A lone tryptophan sits on a helix near the start of RPABC1, a subunit shared by RNA polymerases I, II and III. With a nearby tyrosine and leucine, it forms a small hydrophobic patch in a binding site otherwise dominated by acidic side chains. The binder is an antibody Fv, and its residues are labelled VH or VL and numbered sequentially along each chain. All structures and binding effects here are model predictions, not experimental findings.

Target sequence: MDDEEETYRLWKIRKTIMQLCHDRGYLVTQDELDQTLEEFKAQFGDKPSEGRPRRTDLTVLVAHNDDPTDQMFVFFPGGCPAGA

Starting design: VH: EVQLQQSGPELVQPGASVKISCKTSGYTFTRSIMHWVKQSHGKSLEWIGGIDPGNGVTSYKQSFKDKATLTVDKSSSTAYMELNSLTSEDSAVYYCATSSLRYWGQGTLVTVSA VL: DILLTQSPAILSVSPGERVSFSCRASQSVSVFLHWFQQRINGSPRLLIEYTSDSLSGIPSRFSGSGSGTDFTLTINSVESEDIADYYCQQTSGSSYTFGSGTKLEIK

Predicted starting complex, target first:
Amino acid sequence: MDDEEETYRLWKIRKTIMQLCHDRGYLVTQDELDQTLEEFKAQFGDKPSEGRPRRTDLTVLVAHNDDPTDQMFVFFPGGCPAGA
Amino acid sequence: EVQLQQSGPELVQPGASVKISCKTSGYTFTRSIMHWVKQSHGKSLEWIGGIDPGNGVTSYKQSFKDKATLTVDKSSSTAYMELNSLTSEDSAVYYCATSSLRYWGQGTLVTVSA
Amino acid sequence: DILLTQSPAILSVSPGERVSFSCRASQSVSVFLHWFQQRINGSPRLLIEYTSDSLSGIPSRFSGSGSGTDFTLTINSVESEDIADYYCQQTSGSSYTFGSGTKLEIK
Repeated sequence: MDDEEETYRLWKIRKTIMQLCHDRGYLVTQDELDQTLEEFKAQFGDKPSEGRPRRTDLTVLVAHNDDPTDQMFVFFPGGCPAGA
Repeated sequence: EVQLQQSGPELVQPGASVKISCKTSGYTFTRSIMHWVKQSHGKSLEWIGGIDPGNGVTSYKQSFKDKATLTVDKSSSTAYMELNSLTSEDSAVYYCATSSLRYWGQGTLVTVSA
Repeated sequence: DILLTQSPAILSVSPGERVSFSCRASQSVSVFLHWFQQRINGSPRLLIEYTSDSLSGIPSRFSGSGSGTDFTLTINSVESEDIADYYCQQTSGSSYTFGSGTKLEIK
């Protein structure tokens, strides 16, 4: 999968997870929900083969709307950590 | 509500320059690439280029590199396109569009009279 | 530049009919193919992005399919307000291109 397709996949996955968090009552900004692929590339990069985005840069902390102490980190781990 | 309001129609002589404005509201101006598109009468759409309003970096279709100059004014949330050395081939409607072409201006008619 | 060929140039159908628009790319554009509607005197309106992704505010009768080099926009049941020109557009690579367009006429 080339960098362009992998960047598209990462964006779609993150966007889907943000929508799921929002649907379950977590606070997700409208900007996160409406982020376009061009905006994703500008913020995080478009060269996964070169480690851009760094997966830790995609991490987001969300808090539940009804209970602000109910928080969740959303991580986007890369592939296999060894010899991939 | 996202809005892109373009400057009004231009009637210009060959050899002149024109600067089209695209004033934006309803979204964060520096977040999204501003694209510019040409449509000659009765013809398809042609991408001219785009500008990242956050850092001013531009990308142009090769055929427009010597024709068009894209700039932004962050303080007024306004994008600009300047067309130089106008000929009759430049007569067209010009659009600004942003957020991966989800939002479009109303178009600016440029007429180059011979 | 990647050439996008749309066929036919004109489609003429009756209200309620199903219609399909064809777009063929000169090389693979992966999923990076999008569809626009342009009504007379109007600005282009994005209908479908990334081959088949629907957009808020676009009627569900519009759908997209395809991959690589061959793409289709479908209107399941044409309405009179669908009279417009339809363009495909690709965003693969460094330069974007639009197809030549297909005009939809309603009998």

At the start, VL faces the target helix carrying Glu4, Glu5, Tyr8, Trp11 and Lys12, while VH mainly faces the stretch from Asp31 to Glu39. Each variant is made from the best design so far, called the template.

## Variant 1: two edits in CDR-H1

With VH Arg31 to Ser and VH Ile33 to Thr, the variant is predicted to bind less tightly than the template. VH Arg31 forms salt bridges with target Asp31 and Glu39 and hydrogen bonds to the Asp31 backbone, while VH Ile33 rests against Glu38. Serine has neither the reach nor the charge for those bridges, and threonine offers less nonpolar surface. The variant has no reliable pose, and either edit could be responsible.

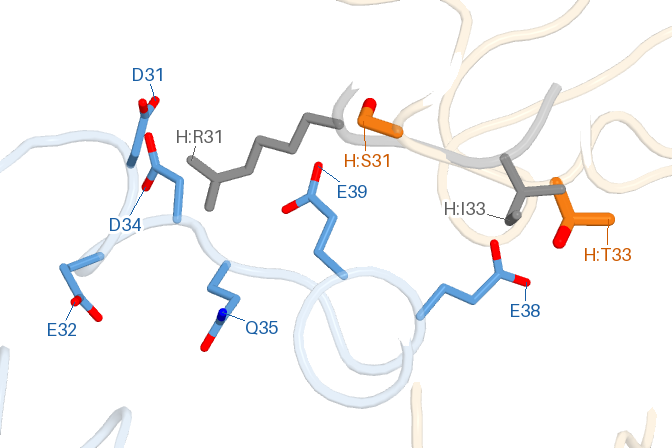
VH Arg31 to Ser and Ile33 to Thr near target Asp31, Glu38 and Glu39, with old side chains gray, new ones orange and target residues blue. Throughout, dashed lines are the polar contacts of just the one model drawn; the description keeps to bonds found in a majority of the models.

## Variant 2: CDR-H1, L1 and L2

This variant combines VH Thr28 to Asp with VL Ser30 to Asn, Phe32 to Ala and Asp53 to Ile. It is predicted to be a far weaker binder, and no dependable pose emerges. In the template, VL Phe32 lies across target Glu4, Glu5 and Tyr8, VL Ser30 hydrogen bonds to Glu5, and VL Asp53 pairs with Lys12. The edits remove a ring and a salt bridge, and put an acid near target Asp31, so there are several plausible causes.

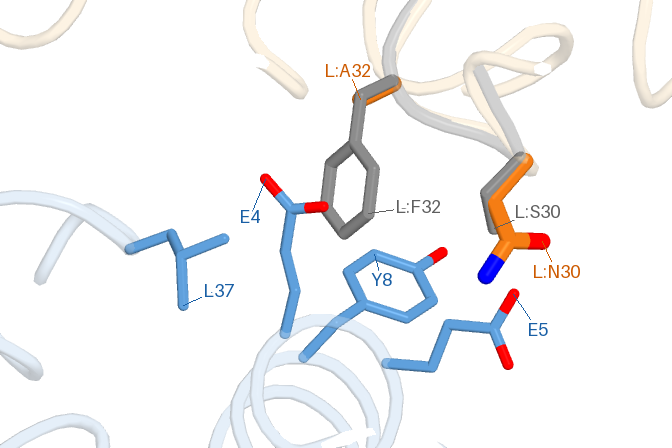
VL Phe32 to Ala and Ser30 to Asn, laid onto the template's pose beside target Glu4, Glu5 and Tyr8.

## Variant 3: VH position 99

Should the binder carry VH Ser99 to Asp, its predicted affinity falls sharply. This CDR-H3 serine only grazes target Thr36 and Glu39, yet the aspartate variant finds no convincing pose. A larger side chain may not fit here, and a negative charge beside Glu39 probably adds to the cost. A residue can matter even when it makes little contact.

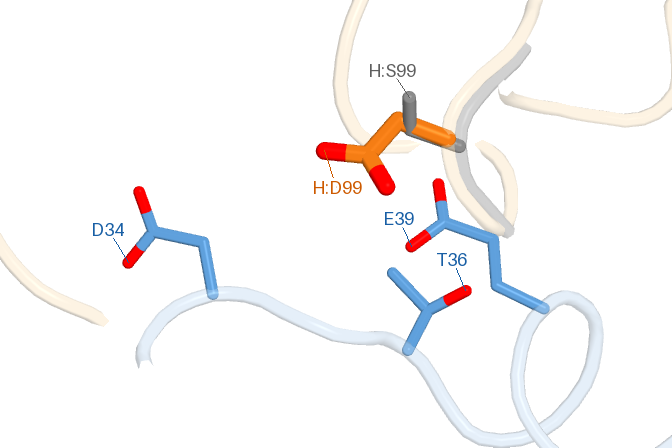
VH Ser99 to Asp, laid onto the template's pose near target Asp34, Thr36 and Glu39.

## Variant 4: VL position 92

Taken alone, VL Ser92 to Arg is expected to tighten binding. The serine in CDR-L3 makes a hydrogen bond to target Glu4, whereas the arginine forms salt bridges with both Asp2 and Glu4. A long, positive side chain seems well suited to this cluster of acids at the target's N terminus. The variant becomes the template.

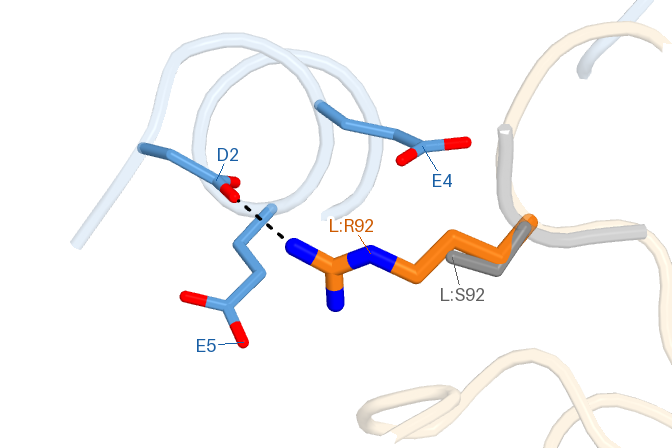
VL Ser92 to Arg with target Asp2, Glu4 and Glu5.

## Variant 5: two phenylalanines in CDR-L3

Built with VL Gly93 to Phe and VL Tyr96 to Phe, this variant is the weaker binder in the model. The backbone hydrogen bond from VL Gly93 to target Glu4 disappears, and the new ring finds no lasting contact. At VL position 96, removing the hydroxyl removes a hydrogen bond to Glu38, which the phenylalanine hardly reaches. Both losses could contribute, and the template stays.

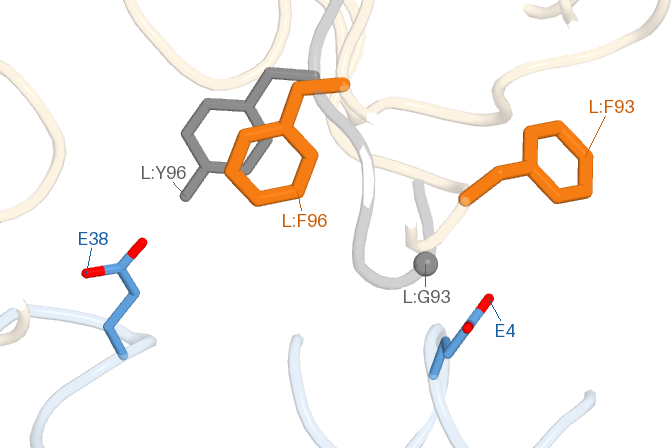
VL Gly93 to Phe and Tyr96 to Phe with target Glu4 and Glu38.

## Variant 6: two tyrosines in VH

If the binder takes VH Arg31 to Tyr and VH Ser100 to Tyr, its computed affinity drops steeply. The first edit gives up the salt bridges to target Asp31 and Glu39. The second puts a large ring where a small CDR-H3 serine sits against Thr36. Crowding is a reasonable guess, but without a trustworthy pose it cannot be located.

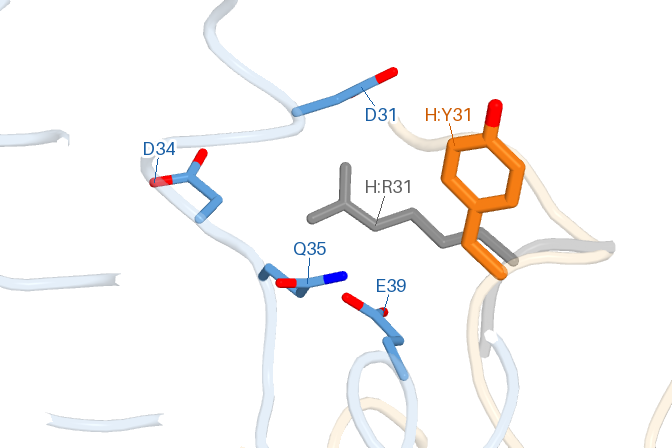
VH Arg31 to Tyr, laid onto the template's pose near target Asp31 and Glu39.

## Variant 7: CDR-H1, L1 and L3

Together, VH Arg31 to Gly, VH His35 to Leu, VL Phe32 to Met and VL Gly93 to Arg are predicted to weaken binding greatly. Besides losing VH Arg31, the variant cannot keep the hydrogen bond from VH His35 to target Glu38, and a flexible chain replaces the flat ring against Tyr8. No reliable pose remains. Whatever the new arginine offers this acidic surface, it does not rescue the combination.

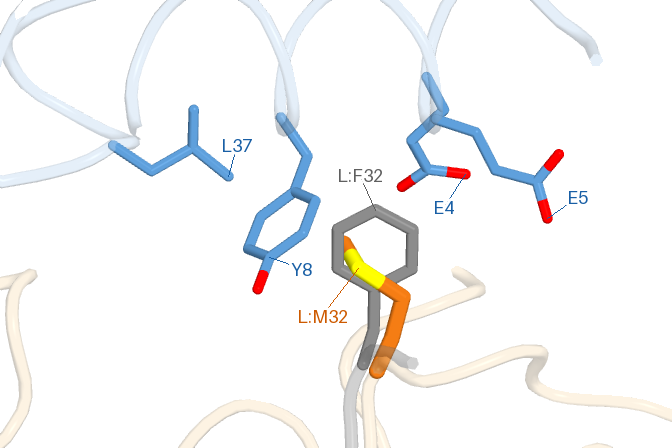
VL Phe32 to Met, laid onto the template's pose beside target Glu4, Glu5 and Tyr8.

## Variant 8: VL position 93

The VL Gly93 to Asn variant is, by prediction, neither stronger nor weaker than the template. The backbone hydrogen bond to target Glu4 gives way to a glancing contact, which suggests that this bond is dispensable and that the position tolerates a modest polar side chain. The template keeps its glycine.

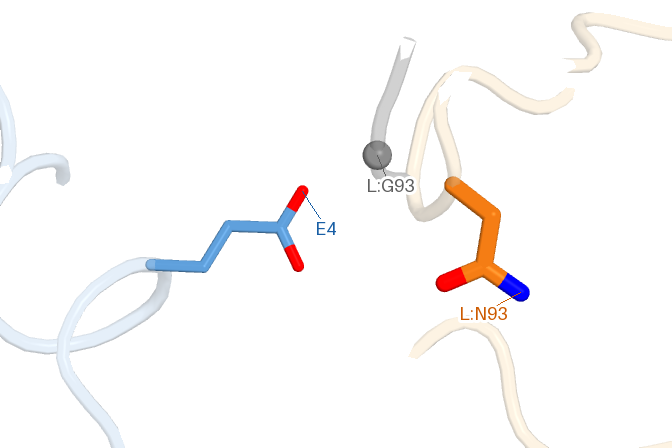
VL Gly93 to Asn beside target Glu4.

## Variant 9: all three VL loops

With VL Val31 to Ile, Tyr50 to Ala, Gly93 to Met and Tyr96 to His, modelled affinity falls a long way and no clear pose is found. VL Tyr50 covers the hydrophobic patch of target Tyr8, Trp11 and Leu37, which alanine is too small to do. That makes it a natural suspect, although the other edits also alter residues touching Tyr8, Glu4 and Glu38.

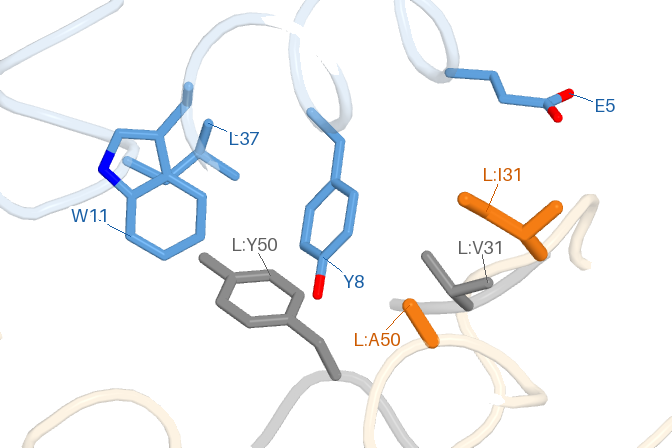
VL Tyr50 to Ala and Val31 to Ile with target Tyr8, Trp11 and Leu37.

## Variant 10: VH positions 31 and 100

As a pair, VH Arg31 to Ile and VH Ser100 to Asp are predicted to bind the target more tightly. The isoleucine gives up both salt bridges and simply leans on target Asp31. The aspartate keeps the contact with Thr36 and adds a hydrogen bond to the Leu37 backbone, while its own backbone bonds to Glu38. Nearby, VH Thr28 gains a hydrogen bond to Asp31, and VH Ser99 settles against Thr36 and Glu39.

The closer fit apparently outweighs both the lost bridges and the like charges of VH Asp100 and target Glu38. So VH Arg31 is not essential, though neither edit can claim the gain alone. Both pass into the template.

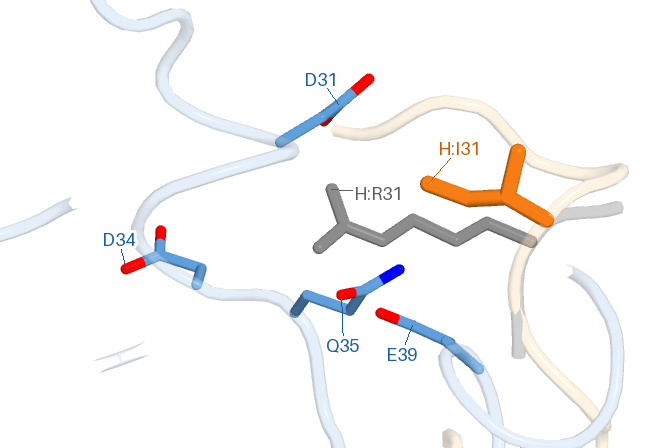
VH Arg31 to Ile near target Asp31 and Glu39.

## Variant 11: CDR-H1, L1 and the VL framework

Here VH Thr28 to Ile and Ile33 to Lys join VL Ser30 to Gly and Glu49 to Pro. The result is a much weaker predicted binder. Hydrogen bonds from VH Thr28 to target Asp31 and from VL Ser30 to Glu5 vanish, and the lysine touches Glu38 without forming a salt bridge. The framework proline loses a faint contact with Trp11 and may strain the backbone.

Although VH Asp100 gains a bond to the Glu38 backbone, VH Ile31 and Ser99 lose their packing, suggesting a looser fit overall.

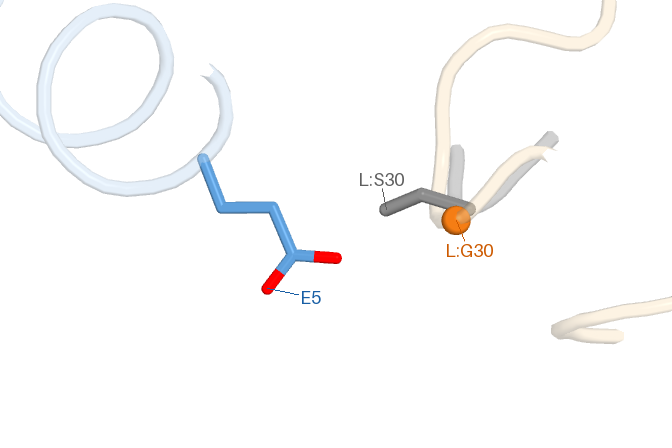
VL Ser30 to Gly beside target Glu5.

## Variant 12: VL position 92 again

Should the binder carry VL Arg92 to Ser, its expected affinity falls sharply. In the current template, the arginine bridges target Asp2, Glu4 and Glu5, and restoring serine leaves no reliable pose. Together with variant 4, this single edit argues that a positive charge here anchors the interface.

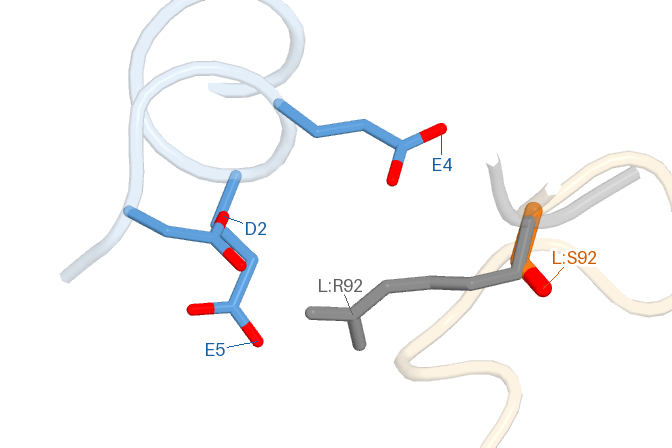
VL Arg92 to Ser, laid onto the template's pose near target Asp2, Glu4 and Glu5.

## Variant 13: one VH edit, three in VL

Combining VH His35 to Lys with VL Val31 to Phe, Ser94 to Arg and Tyr96 to His gives far weaker predicted binding and no settled pose. Lysine may not reproduce the fit and hydrogen bond of VH His35 against target Glu38, and phenylalanine may crowd Tyr8. VL Ser94 has no lasting contact to lose, and VL Tyr96 by now only brushes Glu38. Again, added positive charge does not guarantee a gain.

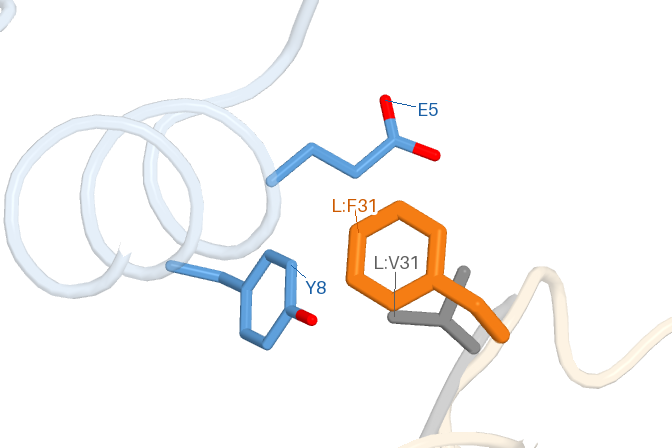
VL Val31 to Phe near target Glu5 and Tyr8.

## Variant 14: CDR-H1, H2 and L3

This variant carries VH Ile33 to Pro and Val57 to Lys, with VL Thr91 to Asp and Gly93 to Asn. It is the stronger binder in the model. The edited residues' contacts do not explain why: VH Pro33 still rests on target Glu38, VH Lys57 makes no lasting contact, VL Asp91 only skims Glu4, and VL Asn93 keeps the backbone bond to Glu4.

The visible gain is at the unedited VH Ser99, which now hydrogen bonds to Thr36 and Glu39 and lies against Glu38. The edits may reposition the loops, and all four enter the template.

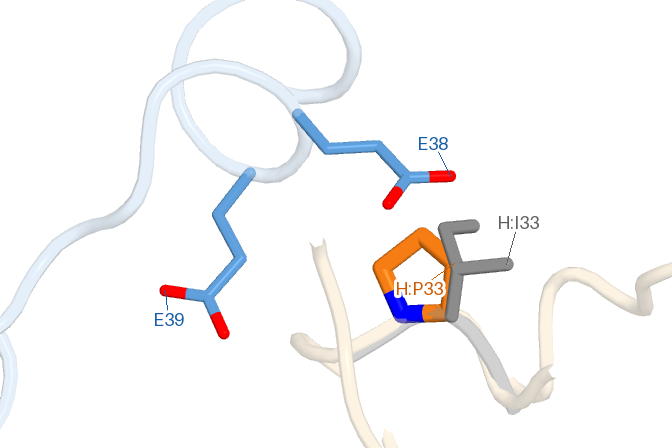
VH Ile33 to Pro with target Glu38 and Glu39.

## Variant 15: two edits in each chain

With VH Ile31 to Tyr, VH Ser99 to Arg, VL Val31 to Pro and VL Arg92 to Gly, computed affinity drops heavily and no dependable pose survives. Glycine removes the salt bridges to target Asp2, Glu4 and Glu5, while arginine may be too bulky for the snug spot among Thr36, Glu38 and Glu39. The other edits alter residues touching Asp31 and Tyr8, so the blame cannot be assigned.

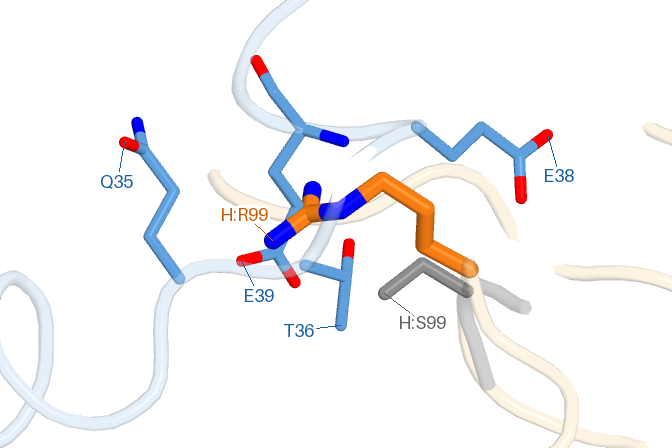
VH Ser99 to Arg, laid onto the template's pose near target Thr36, Glu38 and Glu39.

## What this target wants

The best design is variant 14, predicted to bind far better than the start, with a moderately confident interface. It carries VH Ile31, Pro33, Lys57 and Asp100, and VL Asp91, Arg92 and Asn93.

Final design: VH: EVQLQQSGPELVQPGASVKISCKTSGYTFTISPMHWVKQSHGKSLEWIGGIDPGNGKTSYKQSFKDKATLTVDKSSSTAYMELNSLTSEDSAVYYCATSDLRYWGQGTLVTVSA VL: DILLTQSPAILSVSPGERVSFSCRASQSVSVFLHWFQQRINGSPRLLIEYTSDSLSGIPSRFSGSGSGTDFTLTINSVESEDIADYYCQQDRNSSYTFGSGTKLEIK

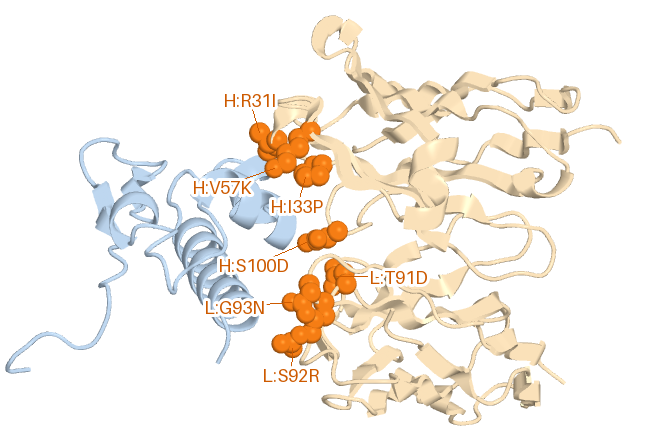
The final complex, with the target pale blue, the binder pale orange and side chains that differ from the start as orange spheres.

The predictions most clearly favor arginine at VL 92, facing target Asp2, Glu4 and Glu5, and a small serine at VH 99, beside Thr36 and Glu39. On evidence from combined edits only, they favor aromatic rings at VL 32 and 50 over the Tyr8 and Trp11 patch, and hydrogen bonding side chains at VH 28, VH 35 and VL 30, facing Asp31, Glu38 and Glu5. The best design also keeps VL Asp53 against Lys12, and pairs a compact nonpolar residue at VH 31 with an aspartate at VH 100 that reaches the target backbone.

They disfavor losing VL Arg92, enlarging VH Ser99, and combinations that strip away the rings or hydrogen bonds. Charge alone is a poor guide on this acidic surface: aspartate is costly at VH 99 yet part of a predicted gain one residue along, so each charge needs a partner it can reach and room to fit.